A tryptophan sits in a loop of our target, a bacterial toxin, offering a broad aromatic surface. It shares the binding site with a second tryptophan, several tyrosines, a leucine, a glutamate and the methionine that begins the chain.

The target: MYEWDEDKEARNRAKHRIGFSSVWQFEWDTAVYERDDRYDYGEERFRAFGYIGERPFCLVYTPRGENLRIISLRPMHEKEARRYGISKR

The starting binder, a 118-residue nanobody: EVQLVESGGGLVQPGGSLRLSCAASDYTFSAYYFGWYRQAPGKGREFVAAILNPRSINYADSVKGRFTISRDNSKNTVYLQMNSLRAEDTAVYYCAAQNLSNPDDKYWGQGTQVTVSS

Predicted structure:
Amino acid sequence: MYEWDEDKEARNRAKHRIGFSSVWQFEWDTAVYERDDRYDYGEERFRAFGYIGERPFCLVYTPRGENLRIISLRPMHEKEARRYGISKR
Amino acid sequence: EVQLVESGGGLVQPGGSLRLSCAASDYTFSAYYFGWYRQAPGKGREFVAAILNPRSINYADSVKGRFTISRDNSKNTVYLQMNSLRAEDTAVYYCAAQNLSNPDDKYWGQGTQVTVSS
């Protein structure tokens, strides 16, 4: 279902102090979505801005067959949260 | 629990089109990652297409450009539009729904037969 590269997960955990397994608590049904067109990644990448618990997060993912591949997961910055209308609750 | 019912299968000539539907019985339809899979006789199940939302869609390379997946949340239905059908598309097509918040919450339909033959 969810999949990821273990080296990227380790780097994400070190940098943002959250592991990719927290995606199971991500609130998909109220998230704000956008396509990540900033670069040509060789695949379509997407961002979802949504809650894990009371905190807003930015989740970067790509569909890969029957799986969603998790690329990064981090708390949203305050300015970013205001832009997308999703703040700590 | 989610129940999934596929429909729209049938016999069609090469180059023809069919539209498959997958009706879901649950009010929480929007919280699921939906997919279409297929299984030909003597082969394993093969991924065809999946959709989270209209912007998060994935296709198997073998169907890109010919098949289109979509979902209508107001009707709790997922569709697979199949164009330019080929003999190798012959299979039973299954709809599946995976809850994005619970790994144990995955459901399958019974399947619908698609046969492409002259």

Every structure and binding outcome here is computed rather than measured. Residues are numbered sequentially along each chain, without an antibody scheme.

That loop tryptophan is W28, and in the starting model it meets binder L52 from CDR2 and L100 from CDR3, two of the nanobody's binding loops. From CDR1, binder Y33 rests against target M1, E66 and L68. Each candidate below mutates the incumbent, meaning the best binder so far, and is judged against it.

If we swap Y to D at position 33 and I to L at position 57, does the binder hold on any differently?

Prediction: Yes, it loses much of its hold. The tyrosine packs against target M1, E66 and L68 and hydrogen-bonds to the G65 backbone, while binder I57 only grazes target P63. The candidate cannot be placed reliably. A plausible reason is that aspartate removes the ring and brings negative charge near target E66.

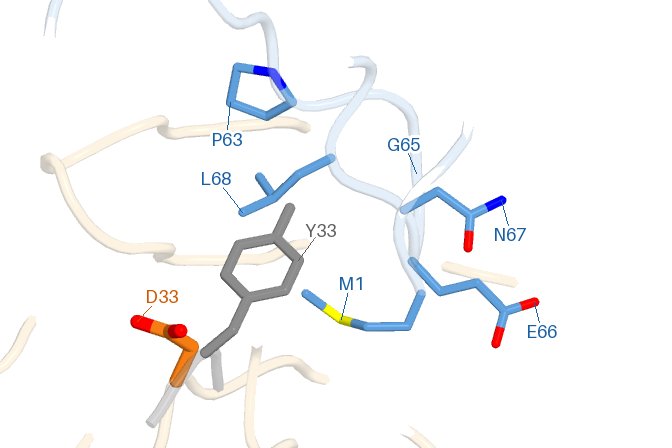
Y to D at position 33, overlaid on the earlier pose, with the old side chain gray, the new one orange and target residues including M1, E66 and L68 blue. These views use one predicted model apiece and draw its polar contacts as dashes; the description keeps to bonds found in a majority of the models.

Does N to V at position 58, with N to R at position 102, weaken binding?

Prediction: Yes, severely. Binder N58 in CDR2 lies against target P63, and N102 in CDR3 just brushes target W24. Valine cannot form asparagine's side-chain hydrogen bonds, but without a trustworthy model of the candidate, the cause stays open.

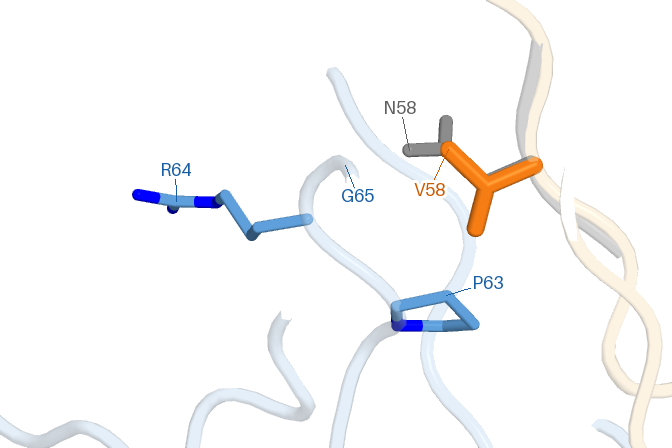
N to V at position 58, overlaid on the earlier pose beside target P63, R64 and G65.

True or false: A to G at position 31, with Q to D at position 98, leaves binding about equal?

Prediction: False; the candidate binds better. In CDR1, alanine has no lasting contact, whereas glycine's backbone hydrogen-bonds to target D29. Binder S30 now bonds to D29 too, and binder Y33 reaches target N67. Position 98 in CDR3 touches target M1 before and after. Glycine's flexibility may let CDR1 settle closer, though either mutation could be responsible. Both carry forward.

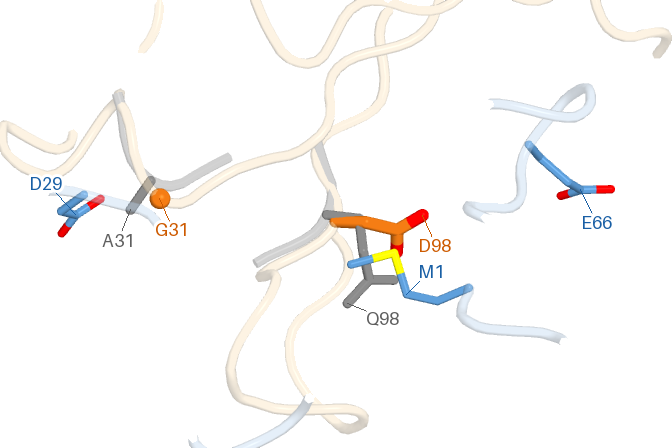
Q to D at position 98 and A to G at position 31, with target M1, D29 and E66.

Does S to G at position 30, with N to D at position 53, enhance affinity?

Prediction: No, it is comparable, and the incumbent stays. Binder positions 30 and 31 lose their hydrogen bonds to target D29, and position 53 in CDR2 lets go of target Y33. Those contacts may be dispensable in this setting.

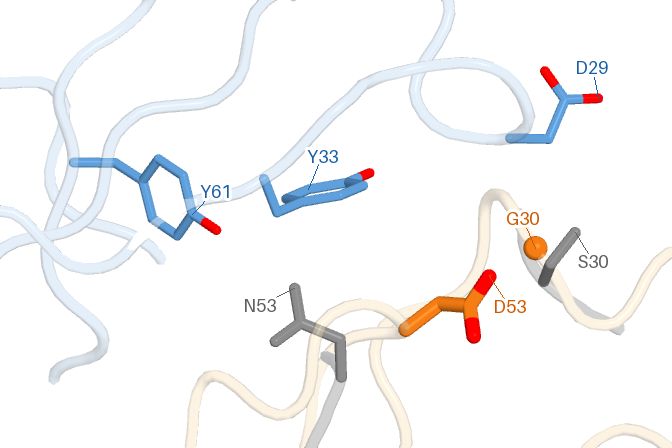
N to D at position 53 and S to G at position 30, with target D29, Y33 and Y61.

Is N to R at position 58, with S to A at position 101, bad news for binding?

Prediction: Yes, binding suffers badly. Binder N58 sits against target P63 and R64, while S101 in CDR3 skims target W24 and F26. No dependable pose emerges. A long, positive arginine may crowd this spot or repel target R64.

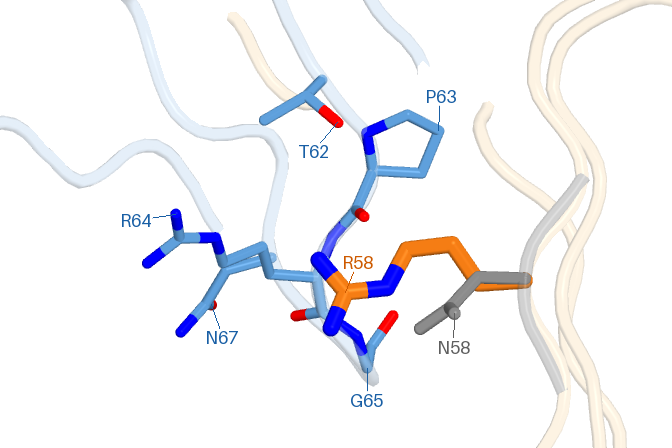
N to R at position 58, overlaid on the earlier pose near target P63, R64 and N67.

Will Y to R at position 33, with S to V at position 56, strengthen or weaken binding?

Prediction: Strengthen it, making this the new incumbent. Arginine trades the tyrosine's packing and its bond to target G65 for a hydrogen bond to the target E66 backbone. In CDR2, serine touches target F46 and bonds to Y61; valine instead nestles among target W28, Y33, Y61 and L68, a natural home for a nonpolar side chain. Nearby, binder N53 gains a hydrogen bond to target Y33, the binder R55 backbone to target Y61, and binder N58 to the target G65 backbone.

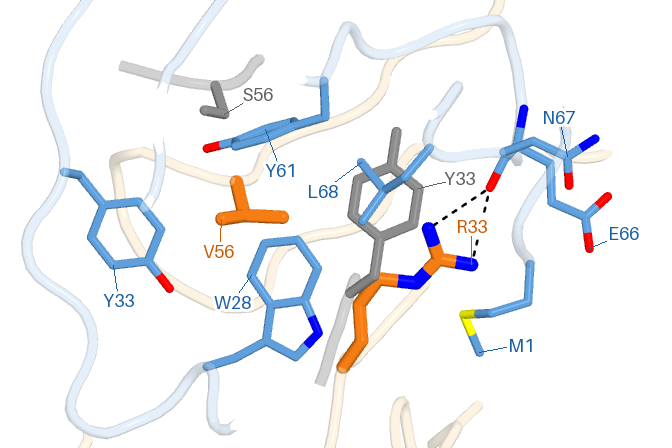
Y to R at position 33 and S to V at position 56, with target W28, Y33, Y61, E66 and L68.

Does the grip change with L to D at position 100 and P to E at position 103?

Prediction: Yes, it becomes far weaker. Binder L100 covers target M1, Y2 and W28, with its backbone bonded to Y2, and P103 leans on target W24. The candidate finds no convincing placement, probably because burying acidic groups against this greasy surface means stripping away their water for little return.

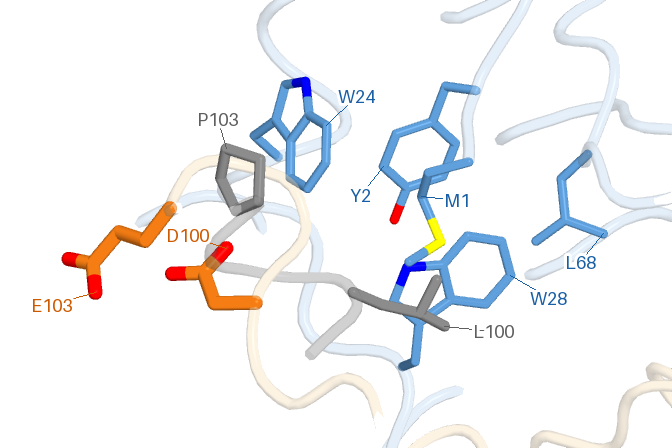
L to D at position 100 and P to E at position 103, overlaid on the earlier pose by target M1, Y2, W24 and W28.

Is binding weakened by S to I at position 30 and N to S at position 53?

Prediction: Yes, it is. Isoleucine touches target D29 but cannot keep serine's hydrogen bond. At position 53, the shorter serine hardly reaches target Y33, where asparagine both packs and bonds. The binder also loses backbone bonds to target Y61 and Y2, and its D98 leaves target M1, so the disturbance seems to spread.

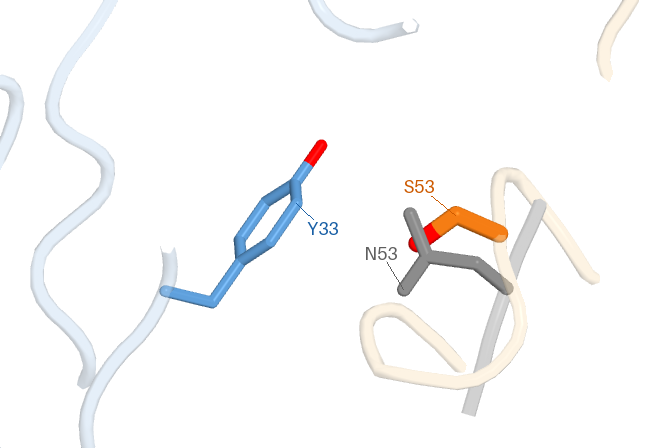
N to S at position 53, beside target Y33.

True or false: a candidate with V to T at position 56 and L to E at position 100 binds about as well as the incumbent?

Prediction: False; it binds far worse. Both original side chains are nonpolar and touch target W28, and both replacements are more polar. There is no reliable pose to inspect, but glutamate's charge beside target M1 and W28 is a reasonable suspect, echoing the earlier aspartate.

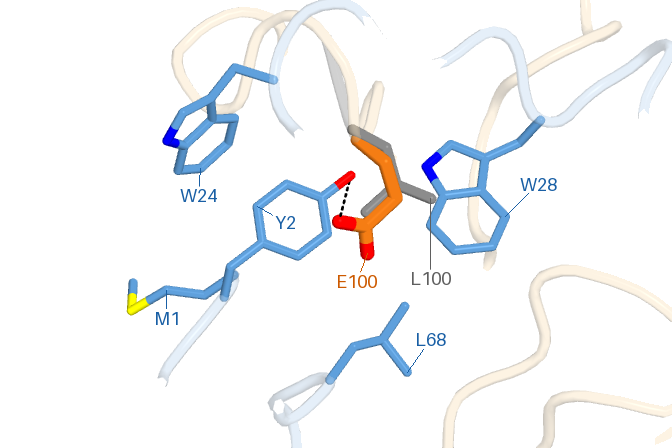
L to E at position 100, with target M1, Y2 and W28.

Is affinity enhanced by R to Y at position 33 and K to H at position 106?

Prediction: No, it is greatly diminished. The restored tyrosine meets target L68 but lacks arginine's bond to the E66 backbone, and histidine in CDR3 loses lysine's faint touch on target E66. Hydrogen bonds from binder R55 to target Y61 and binder N58 to target N67 also disappear. Restoring a residue need not restore its old contacts.

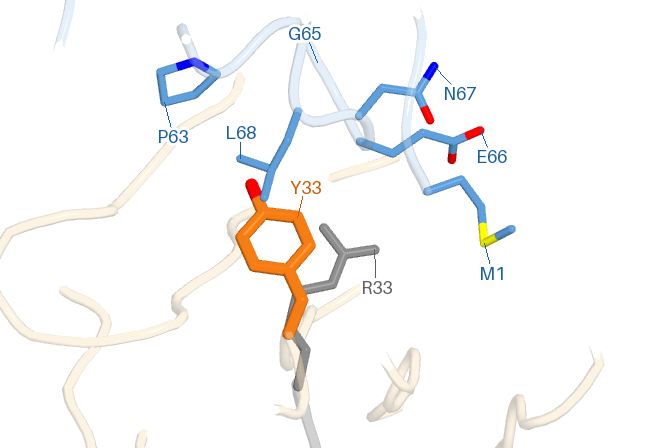
R to Y at position 33, with target M1, E66 and L68.

Do N to L at position 53 and D to V at position 98 spell trouble?

Prediction: Yes, binding drops sharply. Leucine still lies against target Y33 but cannot make asparagine's hydrogen bond, and valine loses aspartate's contact with target M1. The binder R55 backbone also releases target Y61. Simply adding nonpolar side chains does not appear to suit this site.

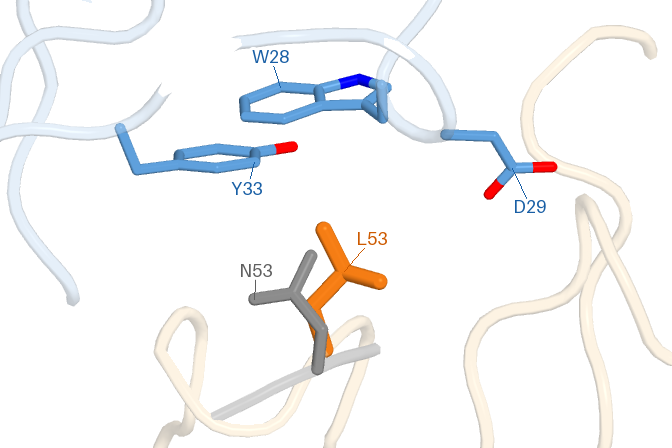
N to L at position 53, with target W28, D29 and Y33.

Which way does binding move with R to Y at position 33 and S to A at position 101?

Prediction: It weakens greatly. Tyrosine again exchanges the target E66 backbone bond for packing on L68, while position 101 stays at the fringe near target W24. CDR2 loses contacts with target W28, Y33 and Y61. Seeing the same reversion fare poorly with different partners points toward position 33.

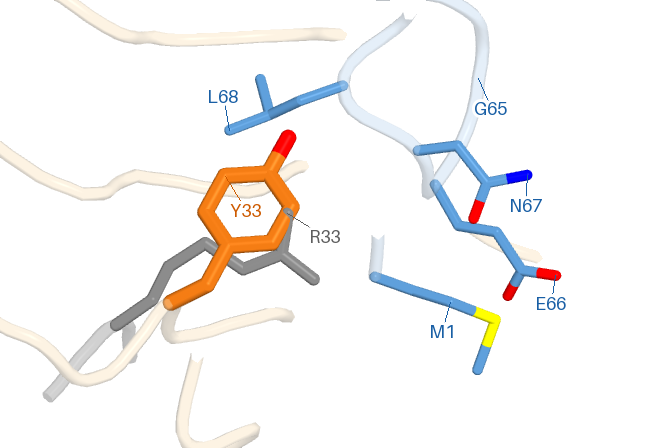
R to Y at position 33, with target G65, E66, N67 and L68.

If we introduce N to R at position 58 and N to S at position 102, does the hold change?

Prediction: Yes, it is much weaker, with no credible pose. In the incumbent, N58 rests on target P63 and hydrogen-bonds to the G65 and N67 backbones, whereas N102 scarcely meets target W24. Arginine is probably too long to reproduce that close fit.

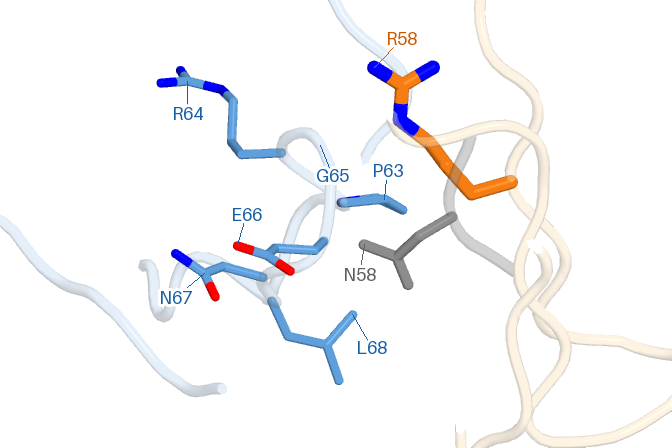
N to R at position 58, with target P63, G65 and N67.

Does R to L at position 55, with L to I at position 100, weaken binding?

Prediction: No, it strengthens it, and both mutations join the incumbent. Leucine in CDR2 keeps arginine's packing on target Y33 but loses the backbone bond to Y61. Isoleucine keeps target M1 while giving up Y2 and W28. Binder N53 and D98 shed packing as well, so the contacts do not explain the gain.

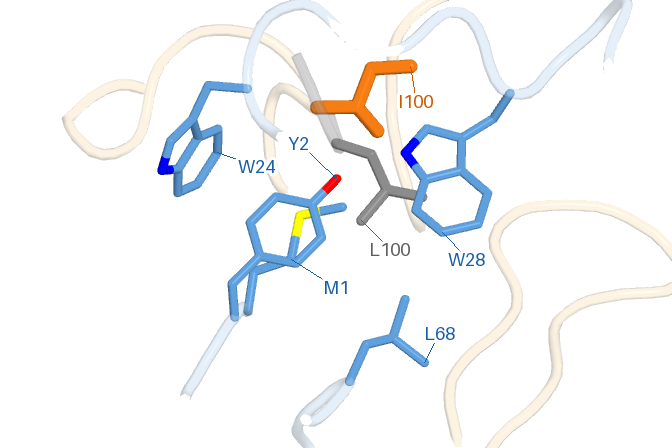
L to I at position 100, with target M1, Y2 and W28.

True or false: N to W at position 58 and P to L at position 103 make little difference?

Prediction: False; binding is far worse. Tryptophan keeps target P63 and the N67 backbone bond and spreads across E66, N67 and L68, but loses the bond to G65. Leucine, like proline, touches target W24. The lost bond or the loss of proline's rigidity may outweigh the extra packing.

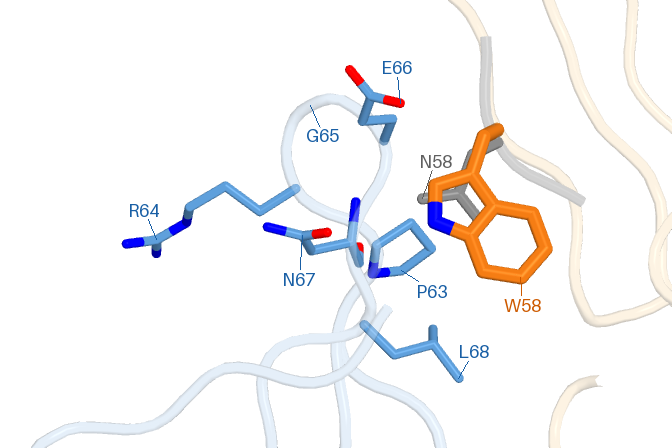
N to W at position 58, with target P63, G65, E66, N67 and L68.

Does affinity improve with L to R at position 55 and V to S at position 56?

Prediction: No, it diminishes. Arginine keeps target Y33, adds F46 and recovers its backbone bond to Y61. Serine bonds to target Y61 and touches L68, but gives up valine's packing against the aromatic rings. Filling that nonpolar space may matter more than the added hydrogen bonds.

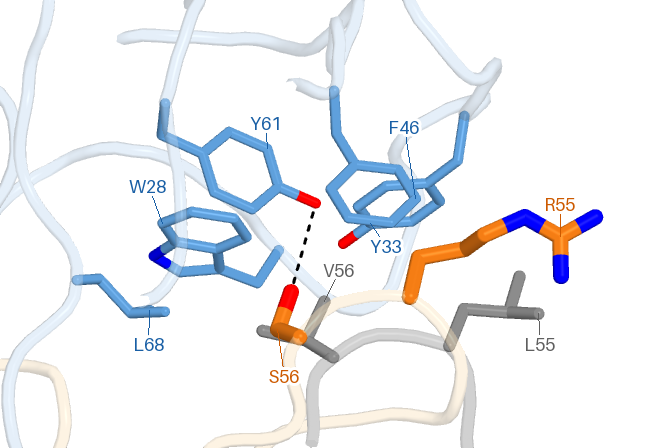
V to S at position 56 and L to R at position 55, with target W28, Y33, F46, Y61 and L68.

Is it bad news to change R to F at position 33 and S to K at position 101?

Prediction: Yes, binding suffers. Phenylalanine keeps target M1 and adds L68, but its ring cannot hydrogen-bond to the E66 backbone. Lysine extends serine's glancing touch on target W24 as far as E27 without settling anywhere. Binder Y37 gains packing on target E66, apparently too little to compensate.

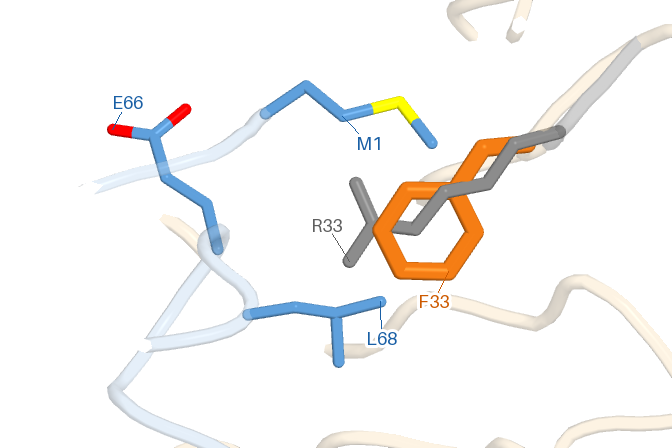
R to F at position 33, with target M1, E66 and L68.

Should V to T at position 56, with I to V at position 100, strengthen or weaken binding?

Prediction: Neither; it stays about the same, and the incumbent remains. Threonine loses target W28 and Y33, keeps Y61 and L68, and adds a hydrogen bond to Y61. Valine at position 100 keeps target M1 and recovers W28 and the backbone bond to Y2. These shifts may offset each other. Tolerance of threonine here also adds to the suspicion on its earlier partner, glutamate at position 100.

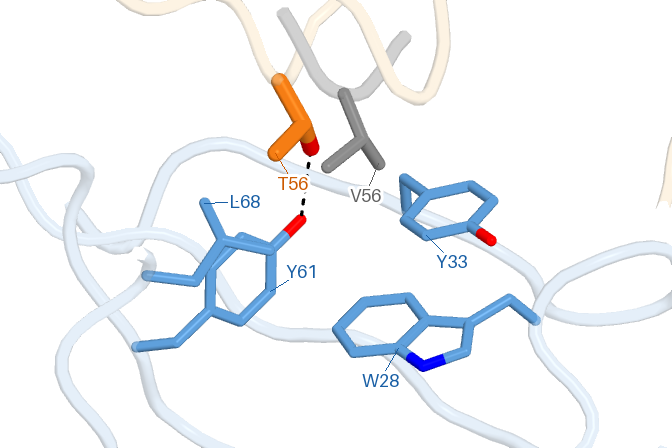
V to T at position 56, with target W28, Y33, Y61 and L68.

The best design overall therefore combines A to G at position 31, Y to R at position 33, R to L at position 55, S to V at position 56, Q to D at position 98 and L to I at position 100. It is predicted to bind far better than the start, and its interface is modelled with confidence.

Its sequence: EVQLVESGGGLVQPGGSLRLSCAASDYTFSGYRFGWYRQAPGKGREFVAAILNPLVINYADSVKGRFTISRDNSKNTVYLQMNSLRAEDTAVYYCAADNISNPDDKYWGQGTQVTVSS

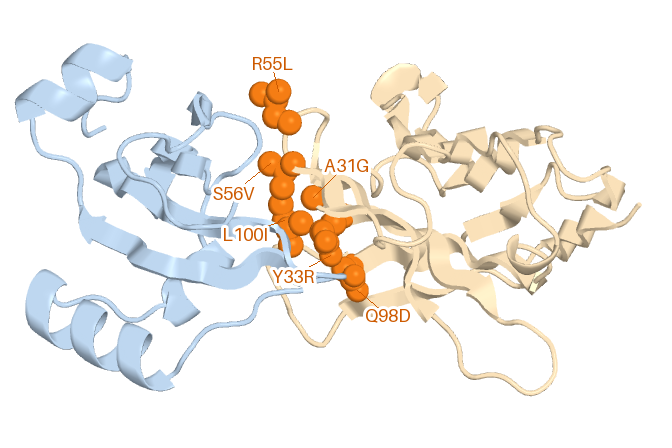
The whole final complex, with the target pale blue, the binder pale orange and side chains that differ from the start as orange spheres.

So what does this target want? Mutations come in pairs throughout, so preferences at single positions are inferences. The predictions favor aliphatic side chains against the nonpolar surface: binder V56 among target W28, Y33, Y61 and L68, binder L55 on target Y33, and binder I100 on target M1. Binder L52 and P103 remain against target W28 and W24, respectively.

Around that surface, they favor well-placed hydrogen bonds: binder R33 to the target E66 backbone, binder N58 to the target G65 and N67 backbones, and binder N53 to target Y33, though the last looks more negotiable. The binder's framework residues Y37 and F47 also meet target E66, but are never varied.

The predictions argue against acids at binder position 100, replacing N58 or P103, returning to serine at position 56, and exchanging R33 for an aromatic ring. They favor side chains matched in size and polarity to their patch of the target, even over ones that touch more of it.